# Side-chain replacements in a minibinder for the ribonuclease P protein component

Target, the ribonuclease P protein component: MPVTTLPVNKFPVQIGFSASTRRFPHATDRNRIKRLSREAWRLQKQELYDHLHAESRQLAVFLIYTDKKIADFSTLQAKISVILKQLKNSY

Starting minibinder: QEDEFLDEDYDIDVEDEELEELLKKGGKSKKVKKYKKKAKKSFKNFLKSIKNSSKKERKKFSRLLKSAEKEGLGYVILVRDKNGKVRFALPNQ

Here is the predicted structure of the unmutated complex.
Amino acid sequence: MPVTTLPVNKFPVQIGFSASTRRFPHATDRNRIKRLSREAWRLQKQELYDHLHAESRQLAVFLIYTDKKIADFSTLQAKISVILKQLKNSY
Amino acid sequence: QEDEFLDEDYDIDVEDEELEELLKKGGKSKKVKKYKKKAKKSFKNFLKSIKNSSKKERKKFSRLLKSAEKEGLGYVILVRDKNGKVRFALPNQ
């Protein structure tokens, strides 16, 4: 059964990236957090998506950025790698 | 104060291969704009469901956010499966 908020499509995951307006009042900072997170996810997502497709599962995933500062891309990439492996193992 | 994080506005962006394809082909088309708005509304409703949950669940979520910050984990993970079940998790070590 598809996630009710997604159109009927061929992709098993809808992913959202968020940054707090209170913690990061400047839009450029929030956009950078979201853009870096999105890119880190996109580069590594395929193994999770293949797994969910094989299992006929669909997820809505939402990542809430919690650090006080904007980490560099390599750091975010490593953290998102951990998250992707965790999701694959849990679903 | 303990519900402060749940009342906070979040700036949300959505990633999806279908959306990315639409953006590359049609940039400013009405289809891309509608898809983007629909996807953002989906995640706002996701957050709203947490805000409307039990006091116990809201406190659990707030504690996860504080723990993730303190431990430098970078993110808190919210997952909603096809059955509508919502789970909160911290990234693994």

All structures and changes in binding described here are computational predictions, not experimental observations.

## Trial 1: R80Q

Binder R80, on the second strand, formed a backbone hydrogen bond with target A60. With glutamine there, the design ranked level with the starting sequence, which remained the baseline. Q80 kept the bond and rested against target T4, while binder Y35 gained a hydrogen bond to target Q14. A main-chain bond does not require a particular side chain, which probably explains the tolerance.

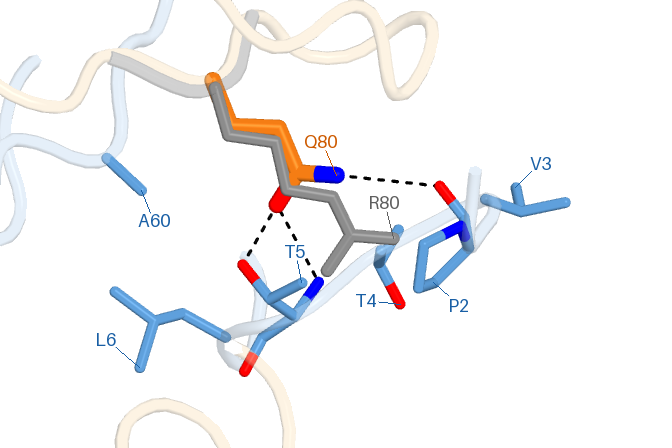
R80Q near target V3, T4 and A60, with the old side chain gray, the new one orange and target residues blue. Only one of the repeated predictions is pictured each time, with dashes for its possible hydrogen bonds; a bond that most other predictions lack is treated as absent in the text.

## Trial 2: E20K

Binder E20, in the second helix, had no persistent contact with the target. Reversing its charge left the predicted stability of the complex essentially unchanged, and the baseline stood. K20 found no lasting partner either, so charge appeared to matter little here.

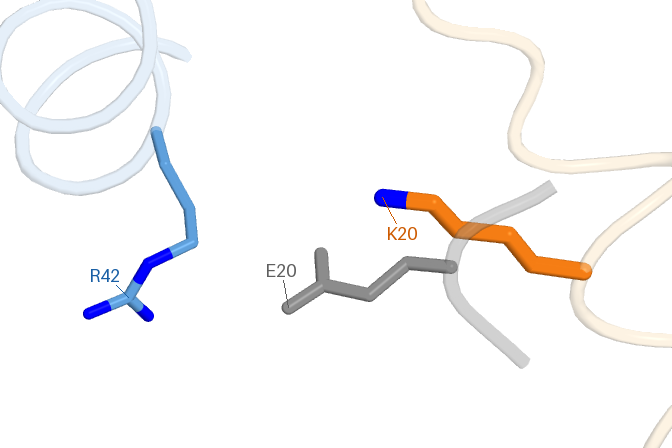
E20K with target R42.

## Trial 3: V79I

On the binder's second strand, V79 lay against target L59 and Y91. Isoleucine ranked neither higher nor lower and was not adopted. It touched target L87 and Y91, apparently just trading one leucine neighbor for another.

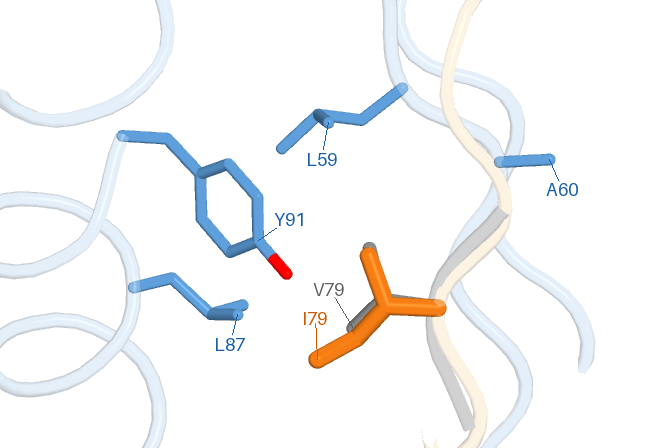
V79I among target L59, L87 and Y91.

## Trial 4: D11W+Y75L

Binder D11, on the first strand, paired its backbone with target A19 and formed salt bridges with target R30 and K34. Binder Y75, on the second, hydrogen-bonded to target S37 and T66 and nestled among target L63, I64, Y65, L76, I80 and I83.

The pair was predicted to destabilize the complex severely and was discarded. No reliable binding arrangement emerged, so new contacts could not be assigned. Losing the acid, shrinking the aromatic side chain, or both could have been responsible.

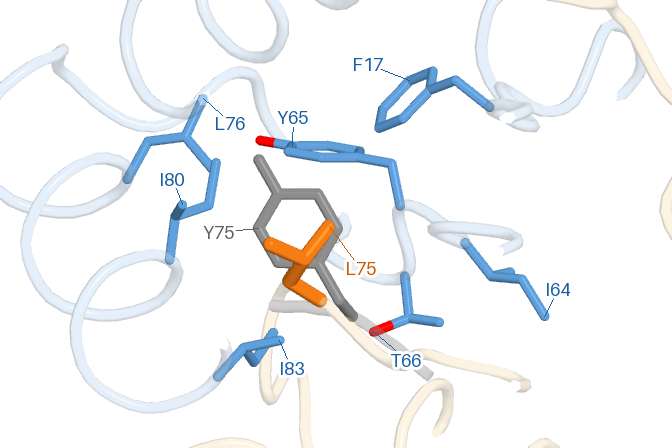
Y75L with target I64, Y65, L76, I80 and I83.

## Trial 5: V79L

Leucine was next tried in place of binder V79, the neighbor of target L59 and Y91. The design ranked about the same, leaving the baseline in place. L79 kept both neighbors and reached target V61 and L87, while binder E17 lost its salt bridge with target K45. This patch seemed to accept several aliphatic shapes without rewarding extra bulk.

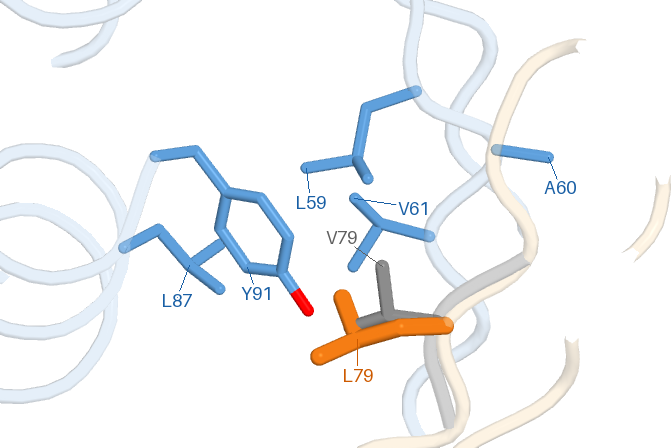
V79L among target L59, V61, L87 and Y91.

## Trial 6: G74T+I77P

Binder G74, in the loop before the second strand, hydrogen-bonded through its backbone to target T66. Binder I77, within that strand, contacted target L63 and I83.

This design was inferior by the score and was dropped. The binder shifted: T74 paired with target I64 instead, and P77 lay against target Y91. Proline fits strands poorly, and threonine cannot adopt all of glycine's backbone angles, so either might have disturbed the strand's alignment.

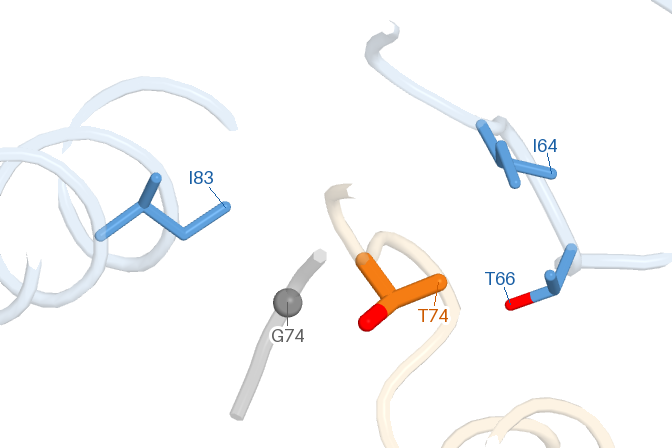
G74T with target I64, T66 and I83, the old binder superimposed on the new pose.

## Trial 7: S49K+L73K

Binder S49, in the third helix, made no sustained target contact, and binder L73, in a loop, only grazed target K79. Together the two lysines were predicted to stabilize the complex, and both entered the baseline.

K49 still had no steady partner, and K73 merely brushed target D67 and K79. Elsewhere, binder D16 gained a hydrogen bond to target Q14, and binder G74 one to target D67, although other contacts were lost. The lysines' own contacts did not explain the gain, and neither could be credited separately.

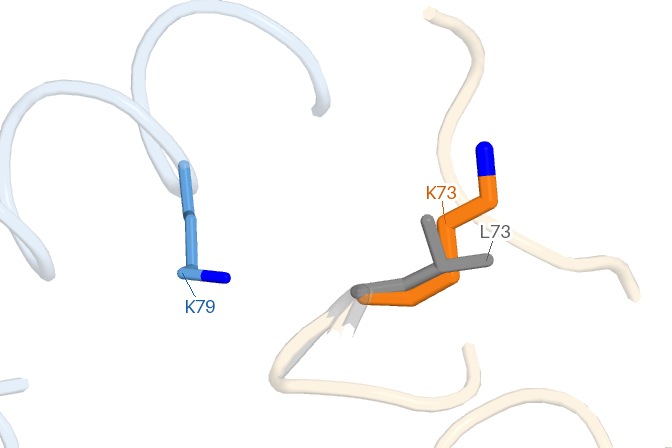
L73K beside target K79.

## Trial 8: I12D

Binder I12, on the first strand, packed against target F62. Aspartate ranked lower, so isoleucine stayed. D12 lost that contact and made only glancing approaches to target F17, S18 and K34. A short, charged side chain was probably a poor substitute for a hydrocarbon covering an aromatic ring.

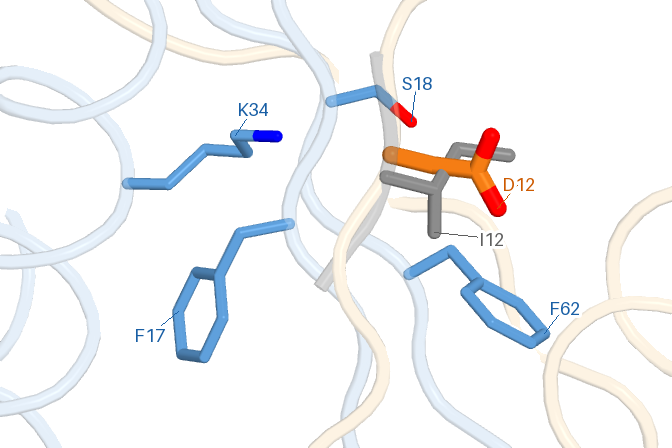
I12D with target F17, S18, K34 and F62.

## Trial 9: E18Y

In the binder's second helix, E18 rested on target F11. Tyrosine ranked better and was carried forward. Y18 contacted both target P7 and F11, while binder D16 reached target L6 and binder Y35 hydrogen-bonded to target T5. Aromatic rings pack well against proline and phenylalanine, so tyrosine likely suited this nonpolar loop better than a carboxylate did.

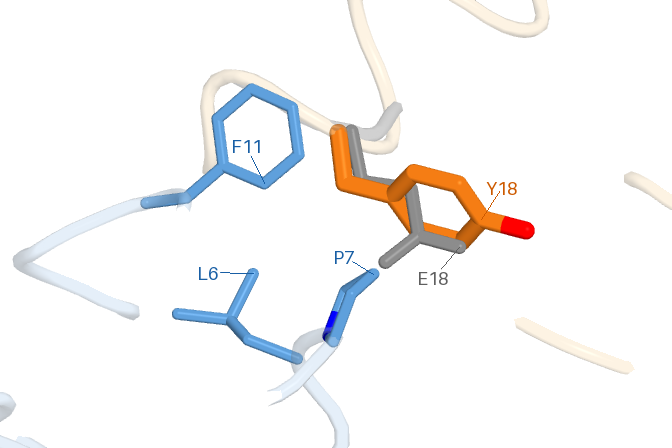
E18Y beside target L6, P7 and F11.

## Trial 10: D16E

Binder D16, in the loop after the first strand, now touched target L6 and Q14 and hydrogen-bonded to the latter. Lengthening it by one methylene was predicted to destabilize the complex, and aspartate was retained. E16 held no steady contact, and nearby binder V14 and E17 lost their packing on target Q14 and Y49, respectively. Since the charge was the same, reach and geometry were the likely problem.

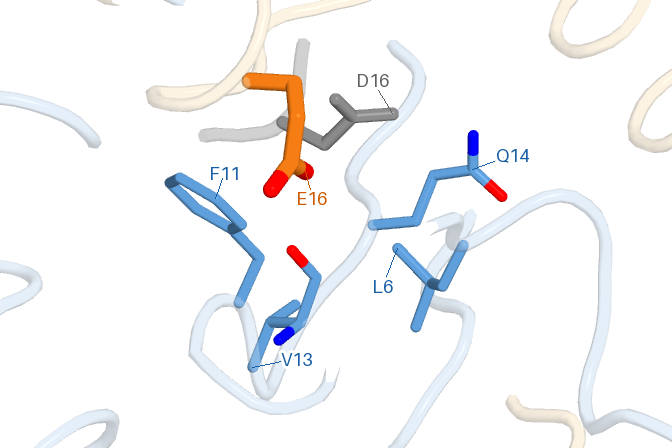
D16E with target L6, F11 and Q14.

## Trial 11: D13E

Binder D13, on the first strand, paired its backbone with target F17 and formed salt bridges with target K34 and R38. Glutamate was equivalent by the score, and the baseline did not change. E13 preserved the backbone bond and the R38 bridge, though it only packed against K34. Long, flexible basic partners may have accommodated either acid.

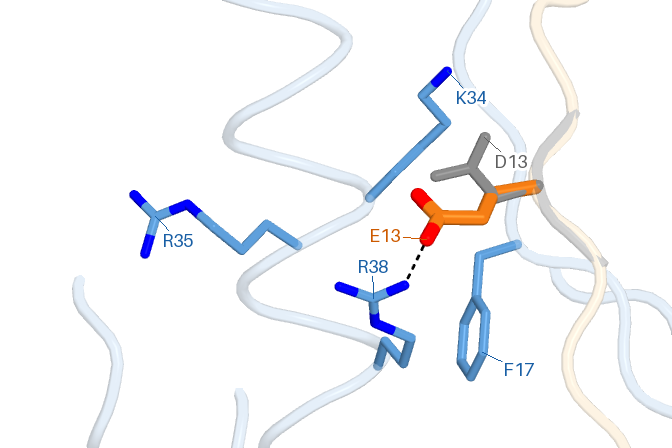
D13E with target F17, K34 and R38.

## Trial 12: E4Y

Binder E4, in the first helix, formed a salt bridge with target R22. Tyrosine brought no appreciable change in rank and was not kept. Y4 only skimmed target R22 and R23, suggesting that the lost bridge had contributed little, as is common for peripheral ion pairs.

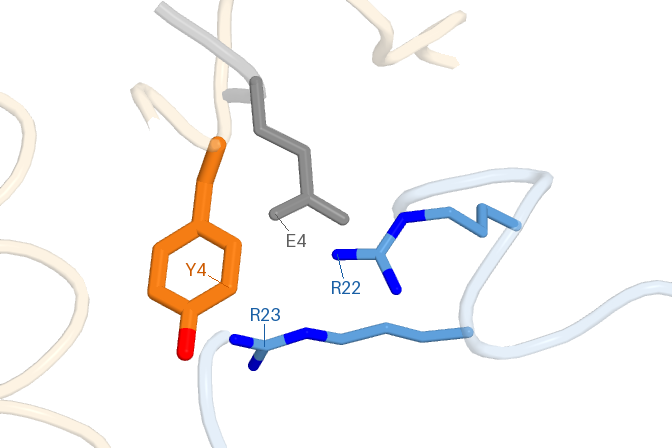
E4Y near target R22 and R23.

## Trial 13: Y75L+L78R

Both positions lay on the binder's second strand. Y75 hydrogen-bonded to target S37 and sat among target L63, Y65, L76, K79, I80 and I83. L78 paired its backbone with target F62 and covered target F62 and I64.

The design ranked far worse and was rejected. L75 scarcely reached target L63 and I64, and R78 lost its backbone pairing and only grazed target A60. Leucine may have been too small for the tyrosine site, and arginine too polar for the F62 surface. Y75L had also featured in trial 4, but neither trial isolated it.

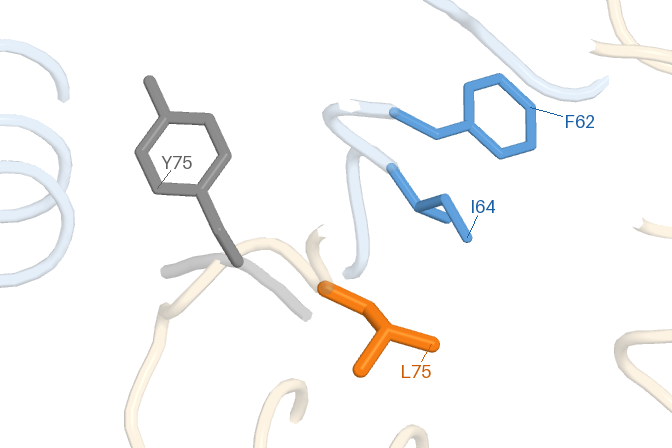
Y75L with target F62 and I64, the old binder superimposed on the new pose.

## Trial 14: R80Q

This replacement returned on the updated baseline, where binder R80 hydrogen-bonded to the backbone of target V3 as well as pairing with target A60. Glutamine ranked lower this time, so arginine remained. Q80 kept the A60 pairing but only packed against V3, and binder E15 lost a salt bridge with target R38. The V3 bond had been absent in trial 1, which may explain why the same replacement carried a cost only now.

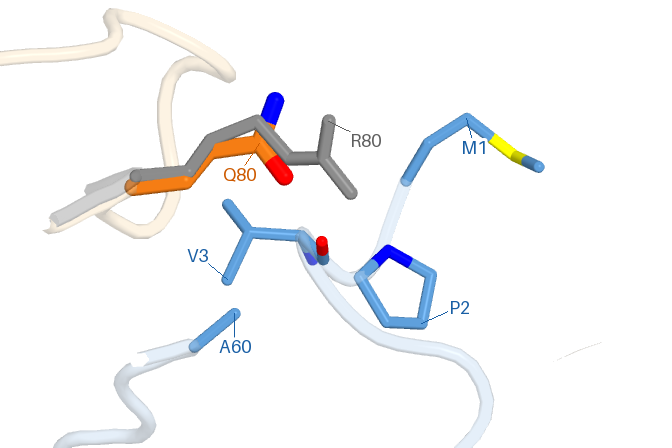
R80Q with target P2, V3 and A60.

## Trial 15: L65M

From the binder's fourth helix, L65 made only marginal contact with target I64 and T66. Methionine was superior by the score and joined the baseline. M65 packed against both residues, although binder Y10 lost contact with target S18. The longer, unbranched side chain probably settled onto a surface that leucine could hardly reach.

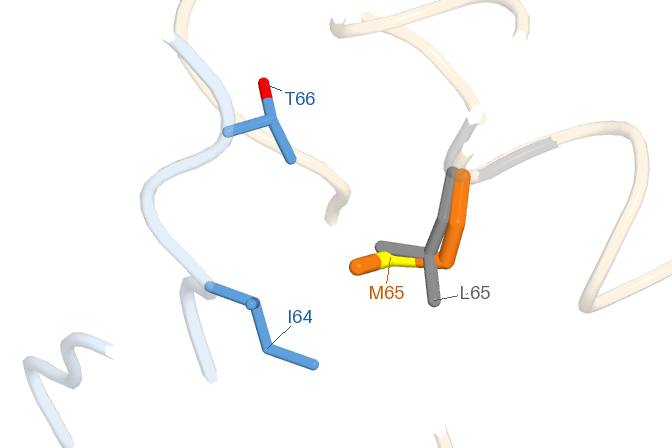
L65M beside target I64 and T66.

## Trial 16: K82E

Binder K82, in the loop beyond the second strand, lightly touched target V3. The predicted stability was about the same with glutamate, and lysine stayed. E82 formed a salt bridge with target R57 and a hydrogen bond to the backbone of target Q58. Their benefit may have been offset by the cost of removing water from the charged groups.

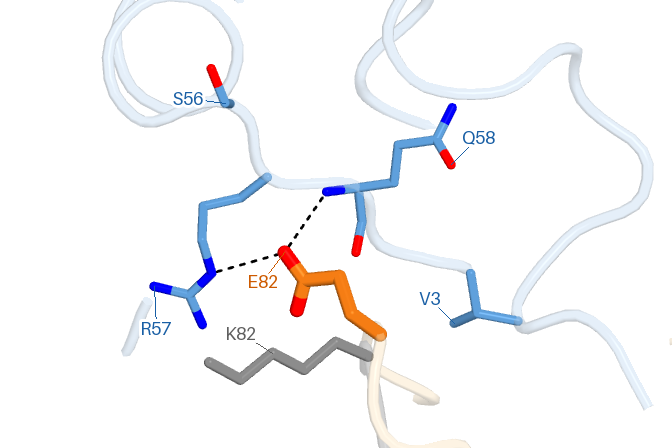
K82E with target V3, R57 and Q58.

## Trial 17: Y10E+Y75F

Binder Y10, on the first strand, lay against target S20 and I64. Binder Y75 occupied its largely hydrophobic site and hydrogen-bonded to target S37.

The combination ranked worse, and both tyrosines were retained. E10 gained hydrogen bonds to target S18 and S20 but lost I64. F75 kept most of the tyrosine's packing but, lacking a hydroxyl, lost the S37 bond. Either loss could have caused the decline.

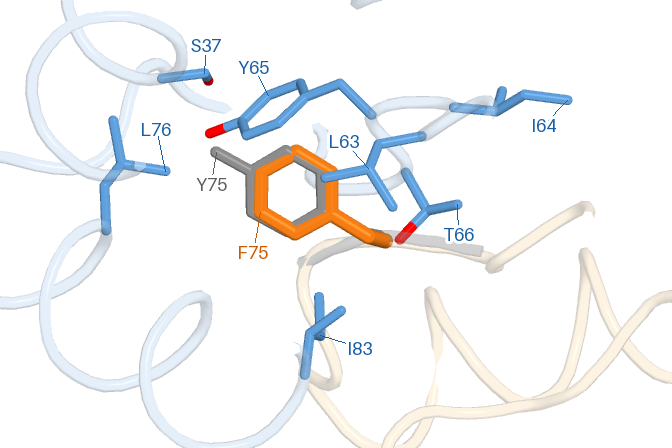
Y75F among target S37, L63, Y65, L76 and I83.

## Trial 18: K82M

Methionine was also tried at binder K82, with its faint contact to target V3. The design ranked on a par with the baseline and was not adopted. M82 packed against target V3, R57 and Q58. As with glutamate, added contacts brought no predicted gain, suggesting that this loop position had little influence.

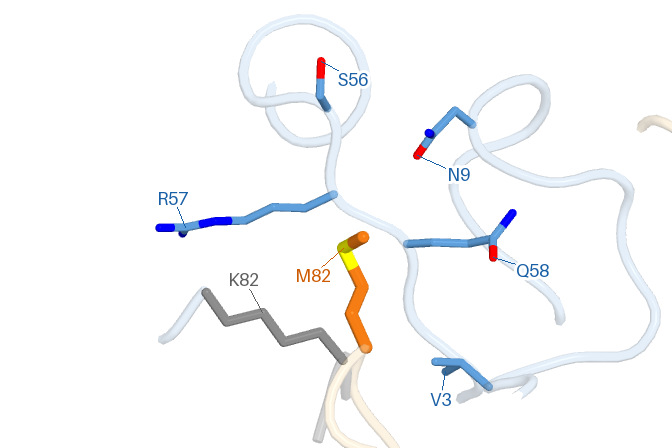
K82M with target V3, R57 and Q58.

## Trial 19: D11V

Binder D11 still paired with target A19 and formed salt bridges with target R30 and K34. Valine was predicted to destabilize the complex greatly and was rejected.

The binder shifted, bringing V11 against target F17 and R38. Binder D9 left target T21 for target K45 and Y49, and binder E8 lost its bond to target S20. The aspartate's salt bridges had probably held the first strand in register, which would also fit the large drop in trial 4.

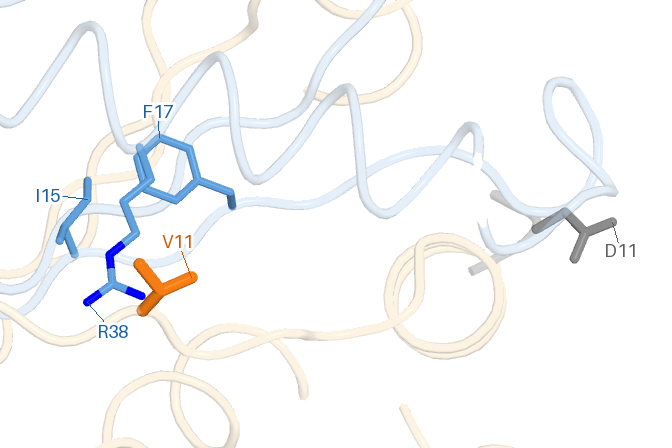
D11V with target I15, F17 and R38, the old binder superimposed on the new pose.

## The final design and the target's preferences

The best design was the baseline established in trial 15, carrying E18Y+S49K+L65M+L73K. It ranked far higher than the start and had a confidently predicted interface.

Final minibinder: QEDEFLDEDYDIDVEDEYLEELLKKGGKSKKVKKYKKKAKKSFKNFLKKIKNSSKKERKKFSRLMKSAEKEGKGYVILVRDKNGKVRFALPNQ

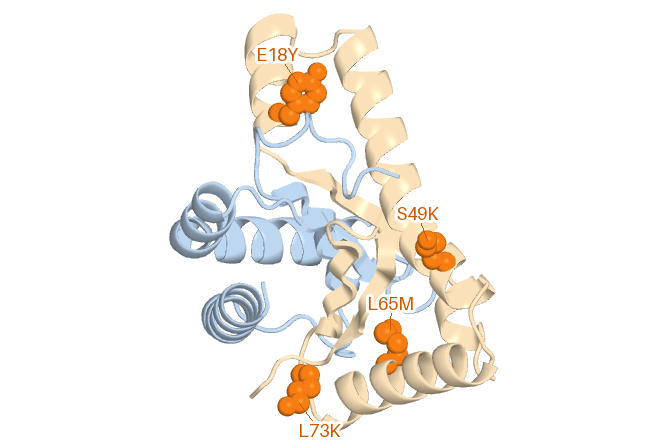
The final complex, with the target pale blue, the binder pale orange and side chains differing from the start shown as orange spheres.

The predictions favored a binder that paired two strands with the target's backbone, one along target I15 to T21 and the other along target A60 to T66. On the first, they favored aspartate at binder position 11, facing target R30 and K34, and a hydrophobic side chain at 12, over target F62. Either acid served at 13, whereas the following loop preferred the shorter aspartate at 16.

In and just before the second strand, the predictions supported keeping binder G74, Y75, I77 and L78, although these were changed only in paired replacements, as was binder Y10. Arginine was preferred at binder position 80 once it reached target V3. Binder F43, F46 and L47 also covered target F62 but went untested.

Predicted gains came from an aromatic ring at binder position 18 against target P7 and F11, methionine at 65 against target I64 and T66, and the lysine pair at 49 and 73. Binder positions 4, 20, 79 and 82 tolerated the replacements tried. The predictions argued against removing the acid at 11, placing charge against target F62, or making changes that pulled either strand out of register.